The target is an alpha/beta hydrolase from Streptomyces, and the sequence used here may be just one domain of it. The binding site lies mostly on loops and is rich in arginine, with a few acidic and hydrophobic side chains mixed in. The binder is a nanobody of 120 residues.

Target sequence: MVVAHSLGTVVAYEALCAERRHRDLTLVTLGSPLGIRNLVLDRLDPAPLSGRARWPGAVRAWTNVADGSDVVALVPELAPAFGEAVRDVRVHNGTHAHDARPYLTAAETGRAIAEALGMPGA

Starting nanobody: QVQLQESGGGLVQAGGSLRLSCAASGSKTKIDNSDWDRQAPGKQRELVATIDSKGEPNYADSVKGRFTISRDNAKNTVYLQMNSLKPEDTAVYYCNALFRPDRTTIDQYWGQGTQVTVSS

Modelled complex:
Amino acid sequence: MVVAHSLGTVVAYEALCAERRHRDLTLVTLGSPLGIRNLVLDRLDPAPLSGRARWPGAVRAWTNVADGSDVVALVPELAPAFGEAVRDVRVHNGTHAHDARPYLTAAETGRAIAEALGMPGA
Amino acid sequence: QVQLQESGGGLVQAGGSLRLSCAASGSKTKIDNSDWDRQAPGKQRELVATIDSKGEPNYADSVKGRFTISRDNAKNTVYLQMNSLKPEDTAVYYCNALFRPDRTTIDQYWGQGTQVTVSS
């Protein structure tokens, strides 16, 4: 399982795309800028074709967690660009909307991690 | 177990055409998304064409107007029609196919690659 926050989600995405072997990794992205056209999405490696980005090859399941007030997560839903299999989840982090700690302590993030680890009742 | 079988590669003169096929076997579901990549000797692998579950294609600028990706869901097969081939199209071509056993899970497979050589 890979959990990444903010600009770390770009590094994680590109690394997981470069892995071409069959793998069962779960990706959890927190406050991700990946969906931002021109600045991030269109500059990814591999580059998207017509705004359609490649699904990262090492990843079997992807949960994206975003606060709508997080200025880095300007495009809080990633499924439109990365594929319908992305599970987009909204959270409310309060006044520190982009900080890693509110994201990591959110019940929604905990549920995504528990599901990835195969824990019942997540 | 799902297996991808690529075929249709070979040697062709510049200006010629080839049709690559990528046939999936061992799957109960159809291909969701599929891509063709290529890798020339000493170069990084590059994305050439994509096709989604609705049949919408996308192409790298270097192949637009010359290559056509298509799919036949009844045969669980993806095709790459390559026209007006140039020596710079010489590469090993790899098929990738995504399967969705459920709404949020992706199973991804790569073919072994097929050689395309375009002579001048």

All structures and outcomes described here were computed, and none was measured in an experiment. Residues are numbered sequentially along each chain, so nanobody positions do not follow an antibody numbering scheme. Every edit was made in the binder, and each variant was compared with the best design so far.

In the starting model, binder D35 (CDR1) and D37 (framework) formed salt bridges with target R54, and binder D52 (CDR2) paired with target R52. Framework L47 rested on target L49. CDR3 lay across target W55, R60, E84 and A85, with binder I106 making a backbone-to-backbone hydrogen bond to that R60.

D35E+R100W caused a large decrease in predicted affinity, and both edits were dropped. Binder D35 had paired with target R54, while R100 in CDR3 had rested against target E84 and A85. The variant could not be placed on the target with confidence, so its contacts are unknown. A longer acid may have fitted the salt bridge poorly, or a bulky, neutral tryptophan may have been ill suited to an acidic neighbour.

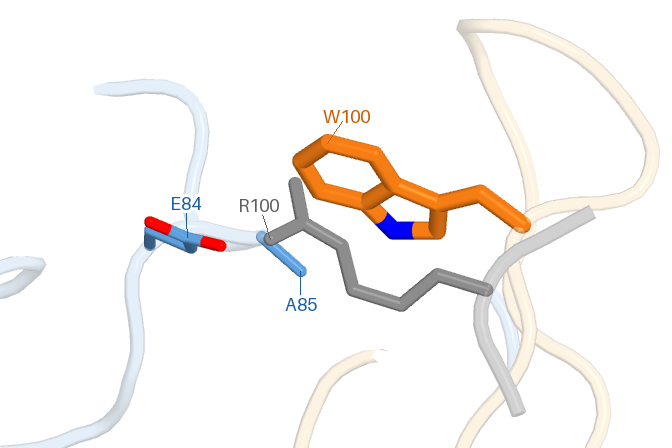
R100W is shown with target E84 and A85, with the old side chain in gray, the new one in orange and target residues in blue. These views use one predicted model apiece and draw its polar contacts as dashes; the description keeps to bonds found in a majority of the models.

With R103K+T104Y, both in CDR3, the modelled interface improved, and this became the best design so far. Binder position 103 only grazed target E84 and A85, whether it was arginine or lysine. T104 had made marginal contact with target R60, A61 and A85, whereas the tyrosine lay against target A85, V86 and R87. The ring's broader packing surface is a plausible source of the gain, although the edits were made together.

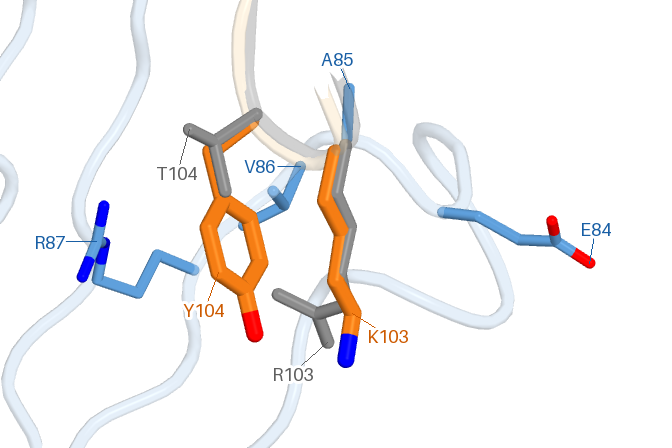
T104Y and R103K are shown with target E84, A85, V86 and R87.

Y104F left predicted affinity about the same, so the tyrosine stayed. Phenylalanine covered the same target residues, A85, V86 and R87. This suggests that the aromatic ring did the useful work here and that the hydroxyl added little.

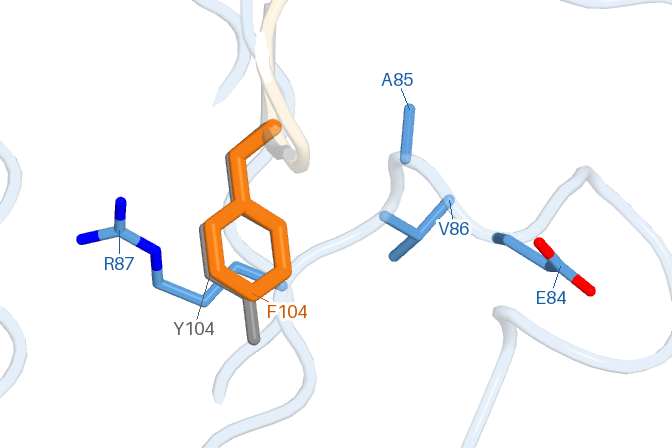
Y104F is shown with target E84, A85, V86 and R87.

The CDR2 edit T50S made no appreciable difference to the modelled interface and was not kept. Threonine and serine both only brushed target L49, so the lost methyl group apparently mattered little in this design. Elsewhere, binder W110 gained packing against target R54, while binder R100 lost its packing against target A85.

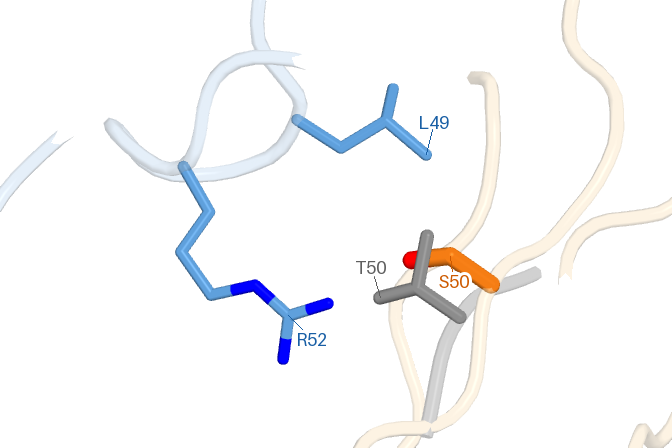
T50S is shown with target L49 and R52.

K103R+Y109F was expected neither to enhance nor to reduce affinity, and was set aside. The restored arginine stayed at the fringe of target E84 and A85, like the lysine. Binder Y109, also in CDR3, had no consistent target contact at this stage, and phenylalanine only skimmed target R23. The apparent indifference to lysine or arginine at 103 pointed further toward T104Y as the source of the earlier gain.

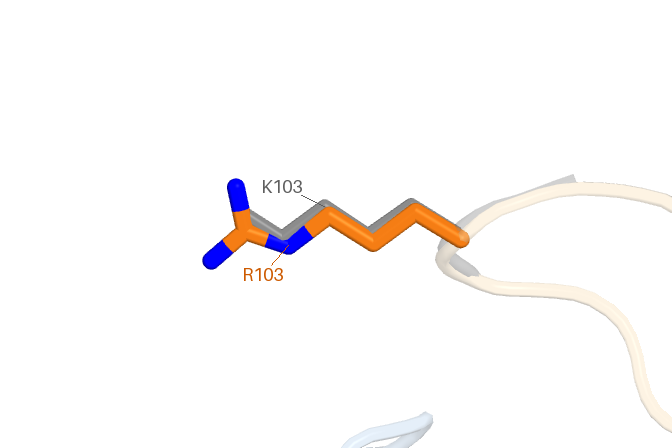
K103R is shown with no target residue close enough to be drawn.

Predicted affinity decreased with R100T+K103E, and the variant was rejected. Binder R100 had been packing against target E84 and A85 and, by now, forming a salt bridge with that glutamate. Threonine held no stable contact, and the glutamate at binder 103 lost even the light touch of the lysine. Removing two positive charges and adding a negative one near target E84 probably made the local electrostatics less favorable, though the cost cannot be divided between the edits.

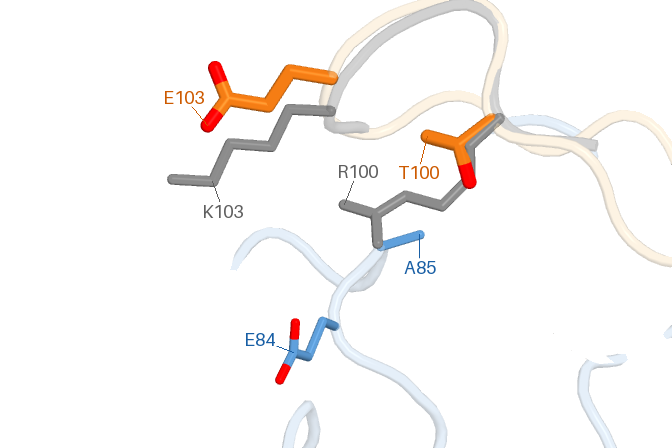
R100T and K103E are shown with target E84 and A85.

N58A+T105E was expected to enhance affinity, and both edits were carried forward. In CDR3, T105 had simply packed against target R60, and glutamate kept that contact while adding a salt bridge. In CDR2, alanine gave up the hydrogen bond from N58 to target S50 but still rested on target L49. Nearby, binder T50 now packed against that leucine, and binder E56 and P57 gained backbone hydrogen bonds to target R52. The benefit could have come from the new charge pair, from a closer seating of CDR2, or from both.

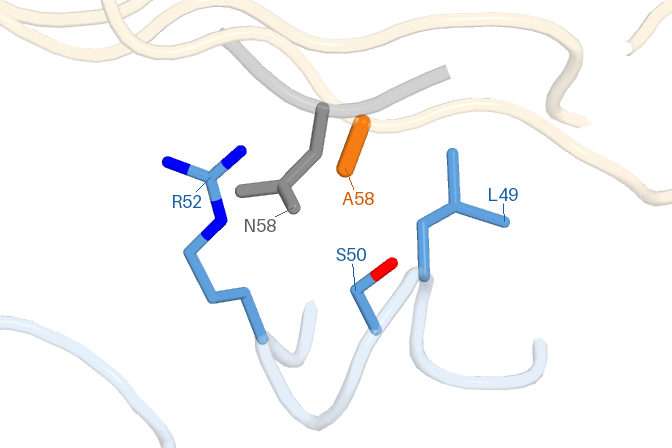
N58A is shown with target L49, S50 and R52.

The modelled interface deteriorated with R100G+I106V, so neither edit was retained. Glycine gave up everything binder R100 had supplied: packing on target E84 and A85, the salt bridge to E84, and a hydrogen bond to its backbone. Valine at binder 106 kept the contact with target W55 and the backbone hydrogen bond with target R60, but no longer reached target A85. Both edits thus took contact away from the same patch, which probably explains the decline.

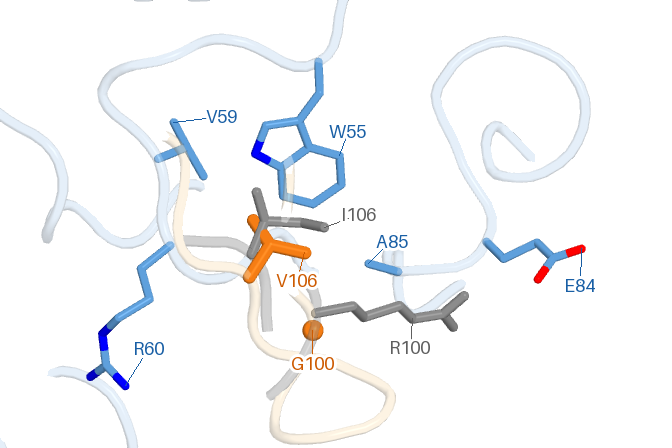
I106V and R100G are shown with target W55, V59, R60, E84 and A85.

D52T+Y109W produced no clear change in predicted affinity and was not adopted. Threonine at binder 52 replaced the salt bridge to target R52 with simple packing. Binder Y109 was by then packing on and hydrogen bonding to target R23, and tryptophan kept only the packing. Binder L98 also lost its packing against target W55. These interactions may have been modest in value, or the new packing may have offset their loss.

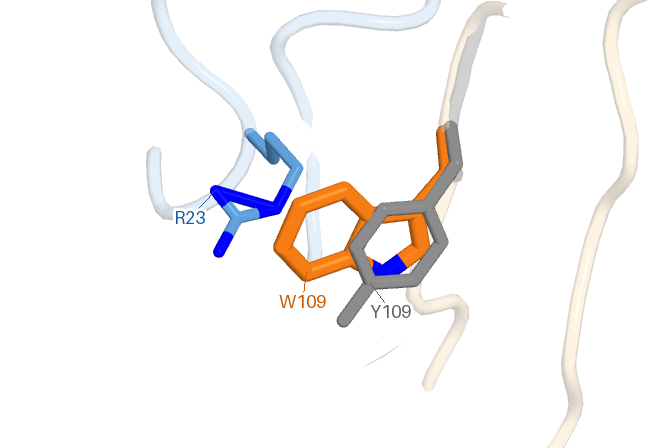
Y109W is shown with target R23.

After E56N+L98Q, the modelled interface was about as good as before, and the best design so far stood. Asparagine at binder 56 preserved the backbone hydrogen bond to target R52, as might be expected of a bond that does not use the binder's side chain. In CDR3, L98 had packed against target W55, whereas the polar glutamine hardly reached it. Close hydrophobic contact from this position therefore seemed dispensable.

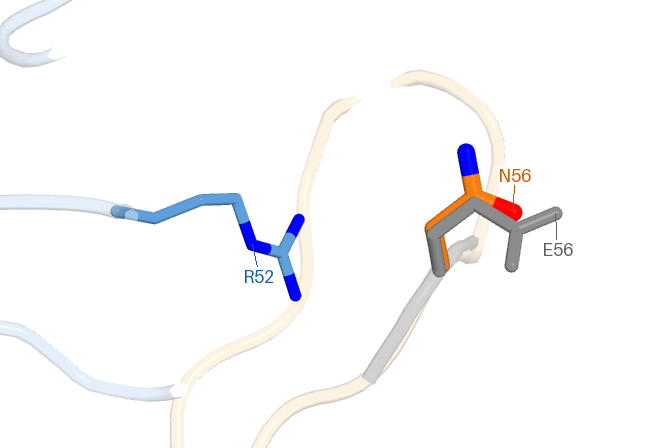
E56N is shown with target R52.

L98I+E105D decreased predicted affinity and was discarded. Isoleucine still packed on target W55, and aspartate still packed and formed a salt bridge with target R60. The differences appeared elsewhere in CDR3. Binder I106 gained packing on target R60, but binder D107 lost its salt bridge to that residue, and binder R100 lost both its packing on target E84 and its hydrogen bond to the E84 backbone. The shorter acid or the beta-branched isoleucine may have shifted the loop enough to disturb its neighbours.

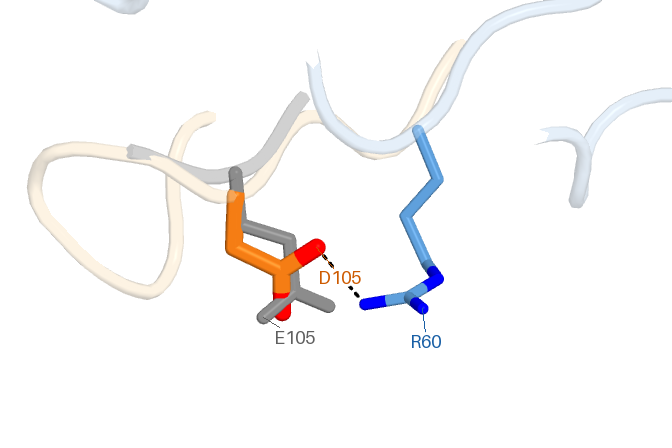
E105D is shown with target R60.

The single CDR3 edit Q108S increased predicted affinity and gave a new best design so far. Glutamine had packed against target G57 and hydrogen bonded to its backbone, while serine kept only the packing. Binder D107 also lost a salt bridge with target R23. These contacts do not explain the gain. A small side chain may simply sit more comfortably against this stretch of target backbone.

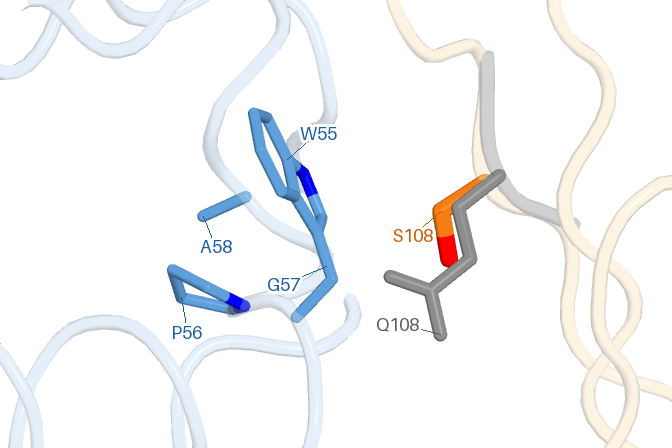
Q108S is shown with target W55, P56, G57 and A58.

Predicted affinity held roughly steady with K30P+E56N, which was not taken forward. Position 30 in CDR1 had no lasting target contact as lysine or proline, and binder 56 again kept its backbone hydrogen bond to target R52. Farther off, binder Y109 shifted its packing from target R23 to H22, and binder S108 gained a backbone hydrogen bond to that histidine, with no evident net benefit.

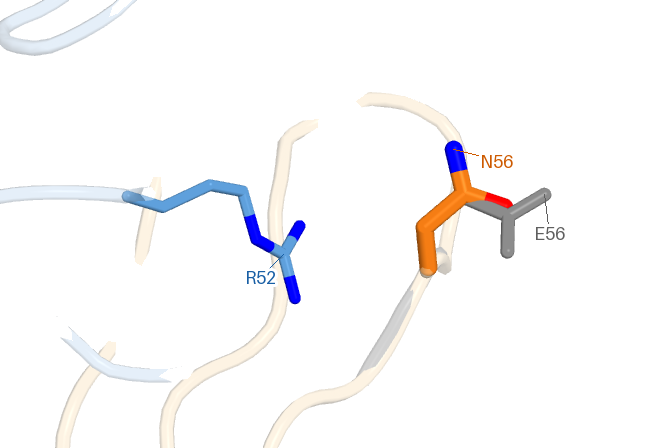
E56N is shown with target R52.

Y59W, in CDR2, left the modelled interface essentially unchanged, and the tyrosine was retained. Both rings made only glancing contact with target L49. Extra aromatic surface presumably had little to offer from a position so peripheral to the site.

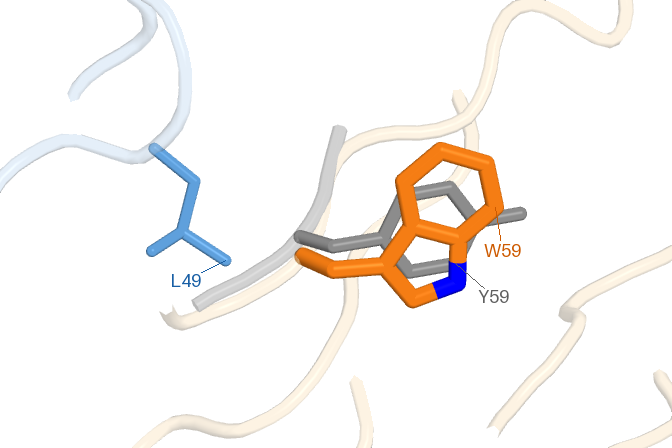
Y59W is shown with target L49.

For S108N+Y109W, predicted affinity was again much the same, and the edits were left out. Asparagine packed on target G57 and restored the hydrogen bond to its backbone, while tryptophan packed on target R23 without the tyrosine's hydrogen bond. Binder D107 regained its salt bridge with target R23, and binder L47 gained packing on target R54. The gains and the loss may have cancelled, or each may have been worth little.

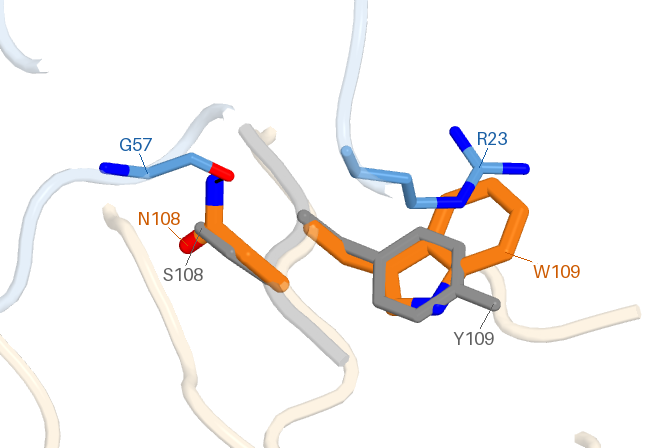
S108N and Y109W are shown with target R23 and G57.

The best design overall carried N58A+R103K+T104Y+T105E+Q108S. Its interface was modelled with confidence, and its predicted affinity was far higher than that of the starting nanobody.

Final nanobody: QVQLQESGGGLVQAGGSLRLSCAASGSKTKIDNSDWDRQAPGKQRELVATIDSKGEPAYADSVKGRFTISRDNAKNTVYLQMNSLKPEDTAVYYCNALFRPDKYEIDSYWGQGTQVTVSS

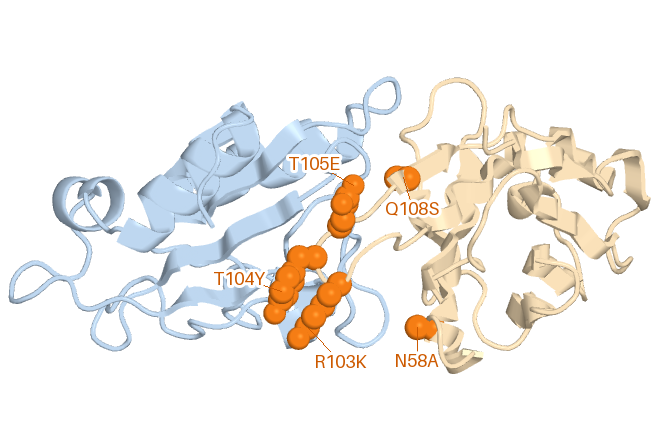
The whole final complex is shown with the target in pale blue, the binder in pale orange and the side chains that differ from the start as orange spheres.

For this target, the predictions favor a CDR3 that matches the local charges and covers the surface between them. That means arginine at binder 100 facing target E84, an aromatic ring at 104 over target A85, V86 and R87, and glutamate at 105 facing target R60. They also favor isoleucine at binder 106, spanning target W55 and A85, and serine over glutamine at 108, beside target G57. Outside CDR3, the best model keeps binder D35 and D37 paired with target R54, and surrounds target L49 with binder L47, T50 and A58. Of these preferences, only those at 104 and 108 were probed with single edits, along with the tolerated T50S.

The predictions argue against replacing R100, since every variant that did so fared worse, though always alongside another edit. They also suggest caution with an acid at 103 and with changing the length of the acids at 35 and 105. Binder positions 30, 52, 56, 59 and 109 tolerated the substitutions tried, without a gain. Like charges remain close together at binder R45 and target R20, and at binder D107 and target D24, and whether relieving them would help is untested.